User: I'd like to understand what makes a binder better against one face of the SPOR domain-containing protein from Psychroflexus. What does that surface look like, and what covers it?

Target: MMLKKLFILSFLILFSTLSGWAQKLSAGELNTIDKLIAVKHDLESNNELKTTYKLQIFSGSLEEAEENQQKLESLQLELTSKIIYQTPNYKVWVGSFRNRIQADRAYQKIKSEYPNTLIIRPGK

Starting antibody Fv, heavy chain (HC) then light chain (LC): VH: EVKLVESGGGLVQPGGSLRLACATSGFTFSRFMMSWVRQPPGKALEWLGFILPEELDDTTEYSASVKGRFTISRDNSQSSLYLQMNTLRAEDSATYYCAREKSNLPENFAYWGQGTLVTVSA VL: DIVMTQSPSSLAVSAGEKVTMNCKSSQSLIDDDDGKIYLAWYQQKPGQSPKLLIYWASNRLSGVPDRFTGSGSGTDFALTISSVQAEDLAVYYCKQDLDLTTFGGGTKLEIK

Co-folded model of the target and the binder:
Amino acid sequence: MMLKKLFILSFLILFSTLSGWAQKLSAGELNTIDKLIAVKHDLESNNELKTTYKLQIFSGSLEEAEENQQKLESLQLELTSKIIYQTPNYKVWVGSFRNRIQADRAYQKIKSEYPNTLIIRPGK
Amino acid sequence: EVKLVESGGGLVQPGGSLRLACATSGFTFSRFMMSWVRQPPGKALEWLGFILPEELDDTTEYSASVKGRFTISRDNSQSSLYLQMNTLRAEDSATYYCAREKSNLPENFAYWGQGTLVTVSA
Amino acid sequence: DIVMTQSPSSLAVSAGEKVTMNCKSSQSLIDDDDGKIYLAWYQQKPGQSPKLLIYWASNRLSGVPDRFTGSGSGTDFALTISSVQAEDLAVYYCKQDLDLTTFGGGTKLEIK
């Protein structure tokens, strides 16, 4: 919610300044410009990071999701997992991969135990 | 035996606030997804939102009709579910039910409380 | 949002008659991951909380009389009561759980 209001402020500030007479922005104005620029960069970076690849190894009941998560942990592959809910099912998502090749490599490690794994990119 | 009991209903003025509670027993409350459903007098059932089990950090989702005005929460140590209602309107007048959703979904909304009546009137 | 439409809004029949009521969804209720149909039927008798009758479109909850039959798939569903009894006086609701939860408007069944 707060992030949307910051876009409006950055637009107003970026258009207004020319450095004619050694014009000096107040400390508050410079602070605001710096904050708006940083928020804009963070929004752009966070959007790209949110579109990572994941392996969906299970969809079903909470109990079955927990069993599949425990099974994955027992393989000791240093892959993290998370149970999420998307109506009507609980799902197990594994890892967070920057590209498809990394996701494919991770799938190869678990393929024998989870042959029906889906490679997904949530938020795309 | 599974038991759900709603409380906290009553008469409230438009723009006011009210907090409903649902006391539960007979099951491991923290392991279950819970929902609130309302029914205006003589009208259809309307789902309001759910709250996920403790394992999923008590995450909530809401129907569009109440999002931003109503807040679902739970106290897992007291086996209790809550509905905080703010900015109440006349159309919020209804009997409010809590319902237990089952973790394996096929028996969703198999257990309901008896309901608590909310009347929003000047 | 998935819209649920029930018809008729009300009907009256004599005891022993067969009744069918309908429910339509604005999109398919078949889940792509598990292949199940996320449609349920509820009975609400006067002054009572709703009771689940049918889940996954056609599965009767334990204890529900076999005169109640759920049918349909995709977007078109029906609840049939093969021989209506006096205690079946109620409003019947369909409900989807594929994308959050939505109830239909209800069908009121009266016994002459």

Model: The patch combines a greasy strand, a helix edge and polar loops. The target's Ile83, Ile84, Tyr85 and Tyr90 give the heavy chain something to pack on, with the target's Leu62 and Glu66 on the helix beside them. The light chain covers the target's Pro88 and Asn89 and reaches the target's Lys91. In the starting design, HC Arg31 forms a salt bridge with the target's Glu66, while HC Met33, Phe50, Leu52, Pro53 and Leu56 pack around the aromatic and aliphatic residues. LC Asp33 pairs with the target's Lys91. One feature looks awkward: HC Glu55 lies near the target's Glu66, a like charge. Numbering runs sequentially along each chain. All structures and binding effects here come from a prediction model's view of the interface, not from measurement.

User: Start with the candidate L56Y in CDR-H2 of HC plus L100E in CDR-L3 of LC. How does it fare against the starting design?

Model: L56Y + L100E is predicted to be severely damaging, so the starting design remains the current lead. HC Leu56 packs on four target residues, Ile83, Ile84, Tyr85 and Tyr90, whereas LC Leu100 only grazes the target's Thr87. The model can't place the variant reliably, so its new contacts are unknown. The bulkier, more polar tyrosine may not fit where leucine did, but the glutamate could also contribute.

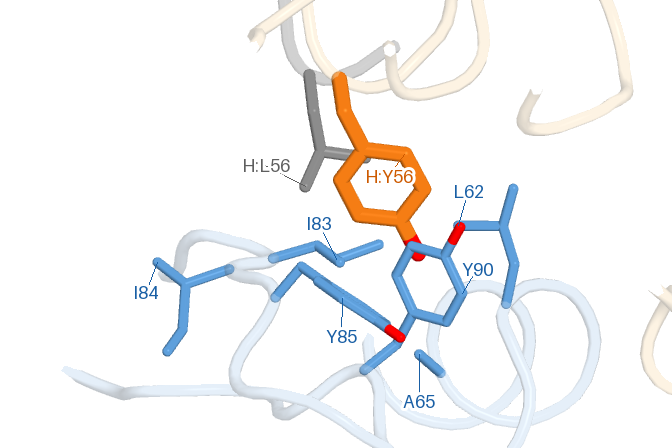
HC L56Y, old side chain gray and new one orange, laid onto the earlier design's pose with target residues, including Ile83, Ile84, Tyr85 and Tyr90, in blue. Only one of the repeated predictions is pictured each time, with dashes for its possible hydrogen bonds; some don't hold up in repeat predictions, and the text doesn't count them.

User: What about a smaller side chain there? The next candidate is P53Y + L56V, both in CDR-H2 of HC.

Model: Predicted binding is far weaker for P53Y + L56V, and neither edit is kept. In the current lead, HC Pro53 packs on the target's Leu62 and Tyr90, next to the broad contact made by HC Leu56. Once more the prediction settles on no trustworthy placement. Valine is still greasy but shorter than leucine, so it may fill the patch less well; the larger tyrosine at 53 is an equally open suspect.

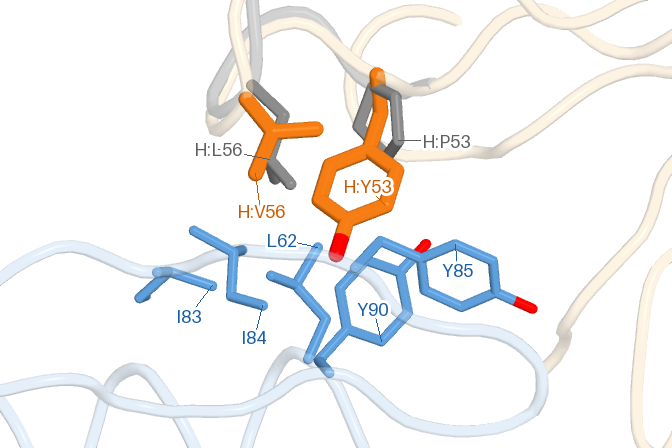
HC P53Y and L56V laid onto the earlier design's pose, with target Leu62, Ile83, Ile84, Tyr85 and Tyr90.

User: Now one edit on each chain: S103Y in CDR-H3 of HC and Y38K in CDR-L1 of LC.

Model: S103Y + Y38K comes out far behind in the prediction, leaving the current lead unchanged. HC Ser103 bonds to the target's Leu62 backbone to backbone, a contact that doesn't use the serine side chain. LC Tyr38 packs on the target's Pro88. With no dependable pose for the variant, the fate of either contact can't be read. Lysine does replace an aromatic face with a flexible charge, which probably suits a proline poorly, but the two edits can't be separated.

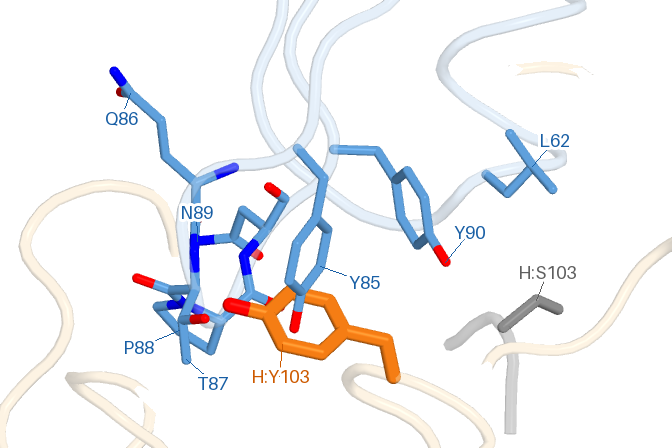
HC S103Y laid onto the earlier design's pose, with target residues including Leu62, Tyr85, Pro88 and Tyr90.

User: Next are two neighbours in CDR-L3 of LC, D97S + L98P.

Model: D97S + L98P is predicted to be tolerated, with binding about level with the current lead. It isn't carried forward. LC Ser97 touches the target's Thr87 and Pro88 as lightly as LC Asp97 did, while LC Pro98 gives up most of the packing LC Leu98 had on the target's Pro88. Elsewhere, LC Asp31 and Asp33 lose contacts, but HC Pro106 now packs on the target's Tyr85 and Tyr90, and HC Glu107 bonds to the target's Tyr85. These gains and losses may roughly cancel.

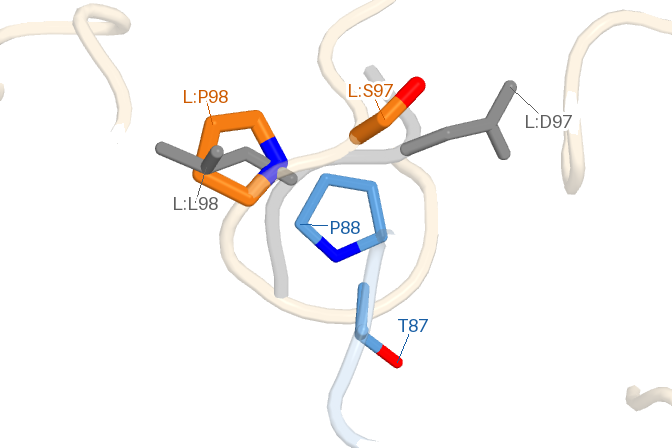
LC D97S and L98P beside target Thr87 and Pro88.

User: The following candidate pairs R31G in CDR-H1 of HC with D97Y in CDR-L3 of LC. Does that pair hold up?

Model: No: R31G + D97Y is predicted to be very harmful, and the starting design stays in front. HC Arg31 holds a salt bridge with the target's Glu66, and glycine has no side chain with which to replace it. That loss is a likely contributor. Still, the variant has no firm predicted placement, and LC D97Y puts a bulky ring where aspartate made only light contact.

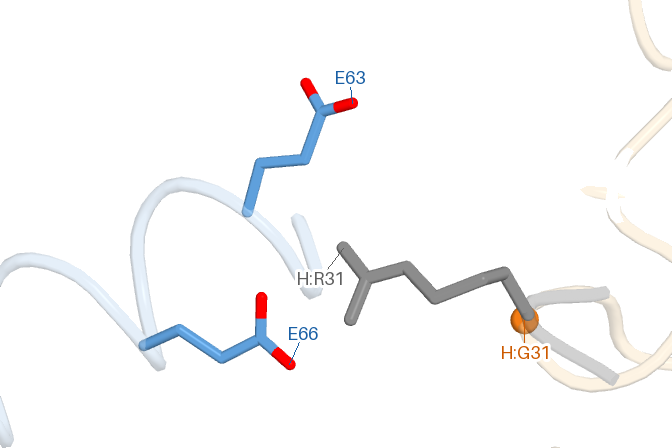
HC R31G laid onto the earlier design's pose, with target Glu63 and Glu66.

User: What happens with N104Y in CDR-H3 of HC plus L98N in CDR-L3 of LC?

Model: The prediction puts N104Y + L98N far behind the current lead, and both edits are dropped. HC Asn104 has only a faint contact with the target's Ser61, so little is lost there directly; a large tyrosine might crowd the loop. LC L98N swaps a greasy side chain facing the target's Pro88 for a polar one. The model is unsure where this variant sits, so which change matters more stays open.

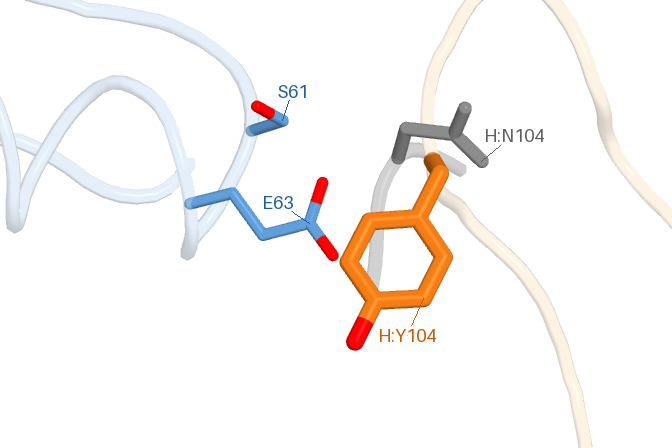
HC N104Y laid onto the earlier design's pose, with target Ser61 and Glu63.

User: Then two acids become their neutral amides: E107Q in CDR-H3 of HC and D97Q in CDR-L3 of LC.

Model: E107Q + D97Q is predicted to be advantageous and becomes the current lead, with both edits carried forward. HC Glu107 had no lasting target contact; HC Gln107 hydrogen-bonds to the target's Tyr85 and Thr87 and packs on that tyrosine. LC Gln97 contacts the target as lightly as before. HC Asn104 also gains a hydrogen bond to the target's Ser61, although LC Asp33 loses its contacts with the target's Ser59. An uncharged polar group at HC 107 plausibly helps, but the candidate doesn't isolate it.

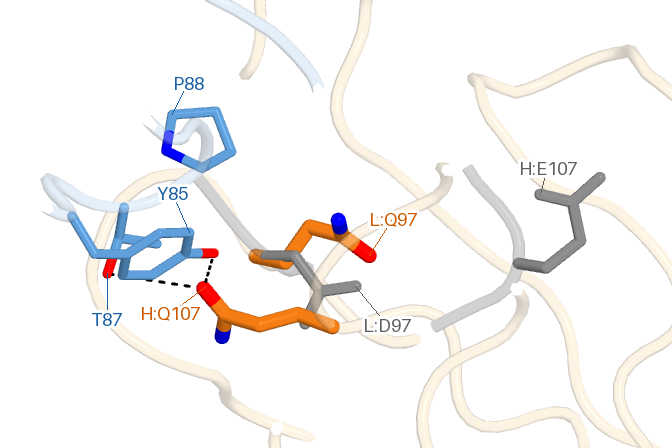
HC E107Q and LC D97Q, the old binder laid onto the new pose, with target Tyr85, Thr87 and Pro88.

User: From that lead, Q107L in CDR-H3 of HC is combined with L98Y in CDR-L3 of LC. Does a greasy residue work at 107?

Model: Q107L + L98Y comes out behind in the prediction, so HC Gln107 and LC Leu98 stay. HC Leu107 packs on the target's Pro88 but can't keep the side-chain hydrogen bonds to the target's Tyr85 and Thr87. LC Tyr98 merely brushes the target's Thr87, where leucine packed on the target's Pro88. HC Asn104 and Pro106 lose contacts too. The lost polar contacts are a reasonable explanation, shared with the change at LC 98.

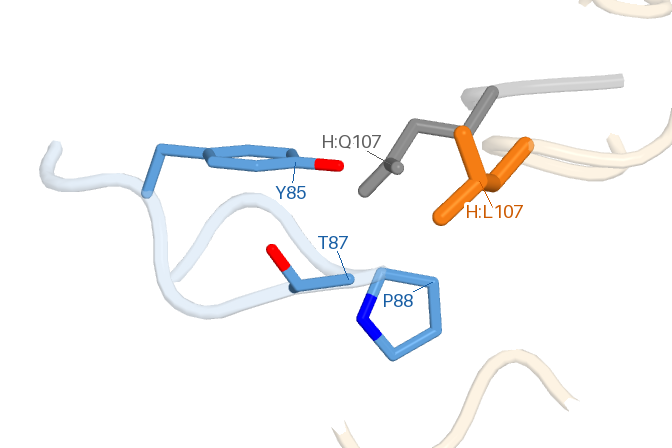
HC Q107L beside target Tyr85, Thr87 and Pro88.

User: Next comes R31L in CDR-H1 of HC with L100Q in CDR-L3 of LC. Does leucine do at 31 what arginine does?

Model: Not by this prediction: binding is weaker for R31L + L100Q, and the current lead holds. HC Leu31 can't form the salt bridge to the target's Glu66 and only skims the target's Leu62. LC Gln100 changes little, with the same faint contact to the target's Thr87. HC Asn104 picks up a hydrogen bond to the target's Glu63, while HC Leu56 loses its packing on the target's Tyr85. The missing positive charge is the likeliest cause visible in the contacts, though not a proven one.

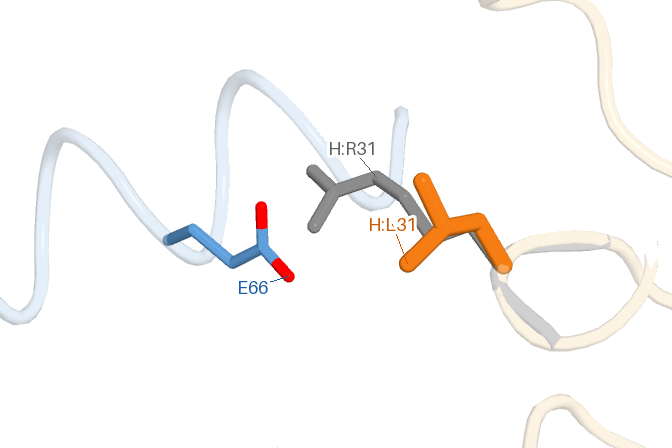
HC R31L beside target Glu66.

User: Now a side chain is removed and another lengthened: N104G in CDR-H3 of HC and D33E in CDR-L1 of LC.

Model: N104G + D33E comes out ahead in the prediction, and both edits enter the current lead. HC Gly104 gives up asparagine's hydrogen bond and packing on the target's Ser61, keeping only light contact there and at the target's Glu63. LC Glu33 retains the hydrogen bond to the target's Gln56 and the salt bridge with the target's Lys91, and also packs on the target's Leu118. Glutamate's extra length, with the same charge, may account for that added contact. Whether glycine helps or is merely tolerated can't be told.

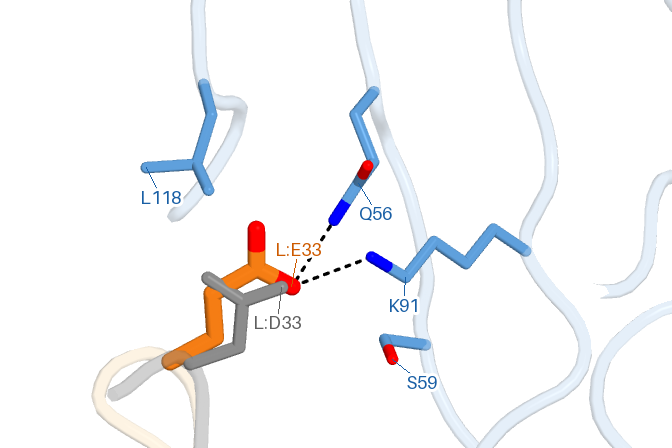
LC D33E beside target Gln56, Ser59, Lys91 and Leu118.

User: The next candidate reverses a charge, E55R in CDR-H2 of HC, and adds L100I in CDR-L3 of LC.

Model: E55R + L100I is predicted to be helpful, and both edits are carried forward in a new current lead. HC Glu55 faced the target's Glu66 with a like charge. HC Arg55 forms a salt bridge with that glutamate, hydrogen-bonds to the target's Gln69 and packs on the target's Ile83. Turning repulsion into attraction is a sensible reading. LC Ile100 has no lasting target contact, and there are losses: HC Gln107 no longer packs on the target's Tyr85, nor LC Leu98 on the target's Pro88.

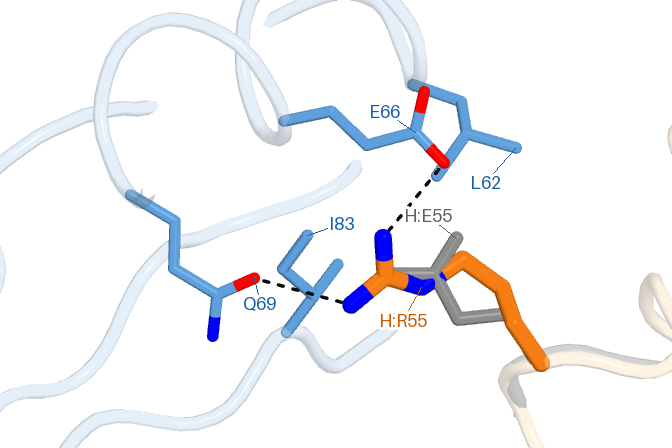
HC E55R beside target Leu62, Glu66, Gln69 and Ile83.

User: How does that lead respond to R55A in CDR-H2 plus Q107D in CDR-H3, both on HC?

Model: Very badly: R55A + Q107D is predicted to be highly damaging, so HC Arg55 and Gln107 remain. HC Ala55 is left with a glancing contact to the target's Glu66, losing the salt bridge, the hydrogen bond to the target's Gln69 and the packing on the target's Ile83. HC Asp107 keeps its hydrogen bond to the target's Tyr85 but not the one to the target's Thr87. Alanine is too short and uncharged to replace arginine, which probably matters, yet the shorter, charged aspartate may add to the loss.

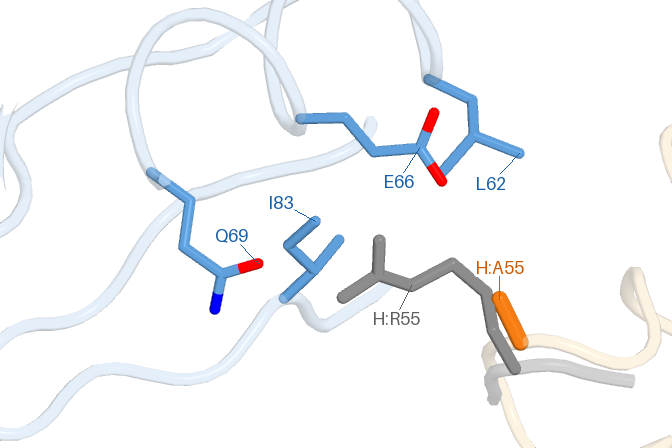
HC R55A beside target Leu62, Glu66, Gln69 and Ile83.

User: What of R31H in CDR-H1 and P106M in CDR-H3, again both on HC?

Model: Predicted binding is much weaker with R31H + P106M, and the current lead stands. HC His31 loses the salt bridge with the target's Glu66, perhaps because histidine is often uncharged near neutral pH. HC Met106 trades proline's packing on the target's Tyr85 and Tyr90 for contacts with the target's Gly60, Ser61, Asn89 and Tyr90. It touches more residues, and LC Asp31 and Leu98 gain contacts, so counting contacts alone wouldn't explain the size of the drop.

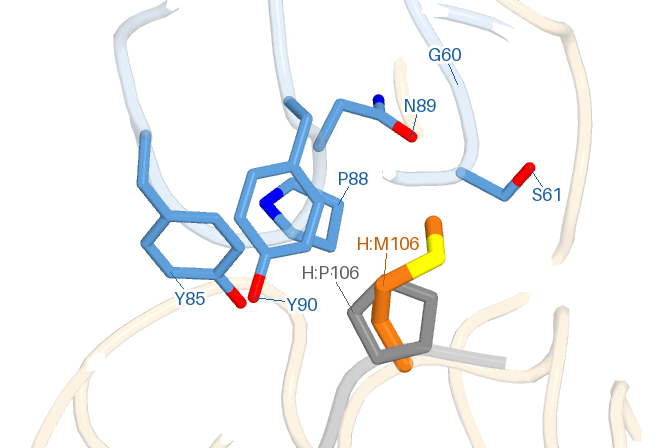
HC P106M beside target Gly60, Ser61, Tyr85, Pro88, Asn89 and Tyr90.

User: And on LC alone, D34K in CDR-L1 with D99P in CDR-L3?

Model: D34K + D99P comes out far behind in the prediction, and neither edit is adopted. LC Asp34 hydrogen-bonds to the target's Asn89; LC Asp99 has only slight contact with the target's Thr87. No reliable pose emerges for the variant. Lysine reverses the charge at 34 and may disrupt that hydrogen bond, but proline can also restrict a loop, so the blame can't be assigned.

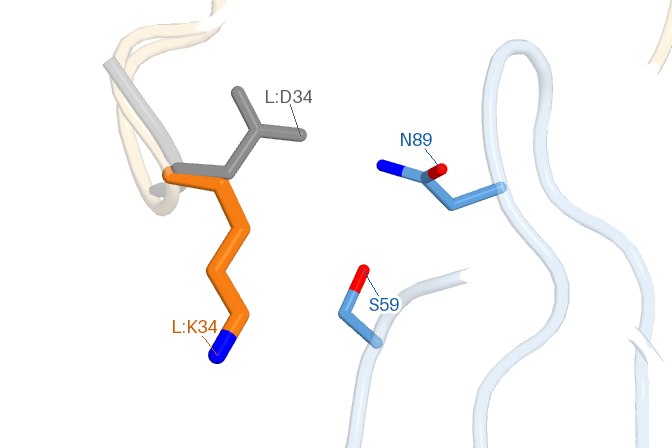
LC D34K laid onto the earlier design's pose, with target Ser59 and Asn89.

User: Consider R55Y in CDR-H2 of HC together with E33D in CDR-L1 of LC, which restores the original aspartate.

Model: R55Y + E33D is predicted to be severely harmful, and the current lead is retained. HC Tyr55 still packs on the target's Ile83 but loses the salt bridge to the target's Glu66 and the hydrogen bond to the target's Gln69. LC Asp33 keeps its polar contacts with the target's Gln56 and Lys91 while losing the packing on the target's Leu118. Tyrosine's lack of positive charge is a plausible main problem, with the shorter acid possibly adding to it.

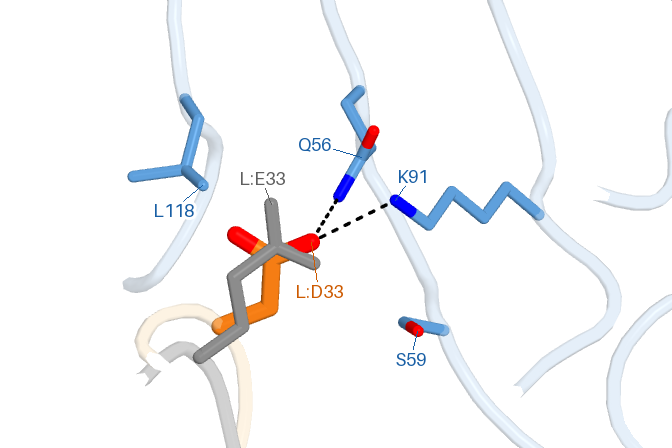
LC E33D beside target Gln56, Ser59, Lys91 and Leu118.

User: Which design is best overall, then?

Model: It is the lead carrying E55R + N104G + E107Q on HC and D33E + D97Q + L100I on LC. Its predicted binding is far stronger than the starting design's, and its modelled interface is confident.

Best design, heavy chain then light chain: VH: EVKLVESGGGLVQPGGSLRLACATSGFTFSRFMMSWVRQPPGKALEWLGFILPERLDDTTEYSASVKGRFTISRDNSQSSLYLQMNTLRAEDSATYYCAREKSGLPQNFAYWGQGTLVTVSA VL: DIVMTQSPSSLAVSAGEKVTMNCKSSQSLIDDEDGKIYLAWYQQKPGQSPKLLIYWASNRLSGVPDRFTGSGSGTDFALTISSVQAEDLAVYYCKQQLDITTFGGGTKLEIK

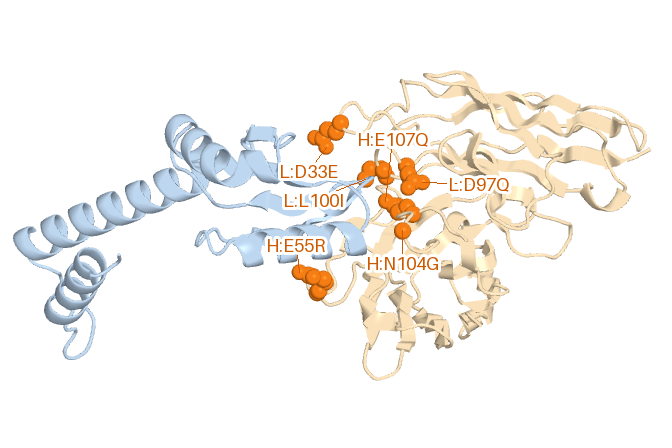
The whole final complex, with the target pale blue, the binder pale orange and the side chains that differ from the start as orange spheres.

User: What does this target want from a binder?

Model: The predictions favor positive charge facing the target's Glu66. Arginine at HC 31 and 55 supplies it, and every candidate that removes either arginine falls behind. Beside them, the predictions favor keeping HC Leu56 and Pro53 on the greasy strand and the target's Leu62; tyrosine or valine at 56 fares badly, though always with a partner edit. HC Met33, Phe50 and Leu52 pack on the target's Tyr85 but remain untested.

In CDR-H3, a neutral, hydrogen-bonding glutamine at HC 107 looks better than glutamate, leucine or aspartate, and proline at 106 is worth keeping. Glycine at HC 104 is acceptable in a winning pair, while bulky tyrosine there is a risk.

On the light chain, the predictions favor an acid at LC 33 for the target's Lys91, with glutamate's longer reach apparently preferable to aspartate's. Keeping LC Asp34 and Tyr38 near the target's Asn89 and Pro88 also looks prudent. LC 97, 98 and 100 touch the target lightly or inconsistently, so their preferences stay unsettled. Above all, avoid placing an acid against the target's Glu66 or giving up the arginines that answer it. Since every candidate joins two edits, these are well-supported leanings, not isolated effects.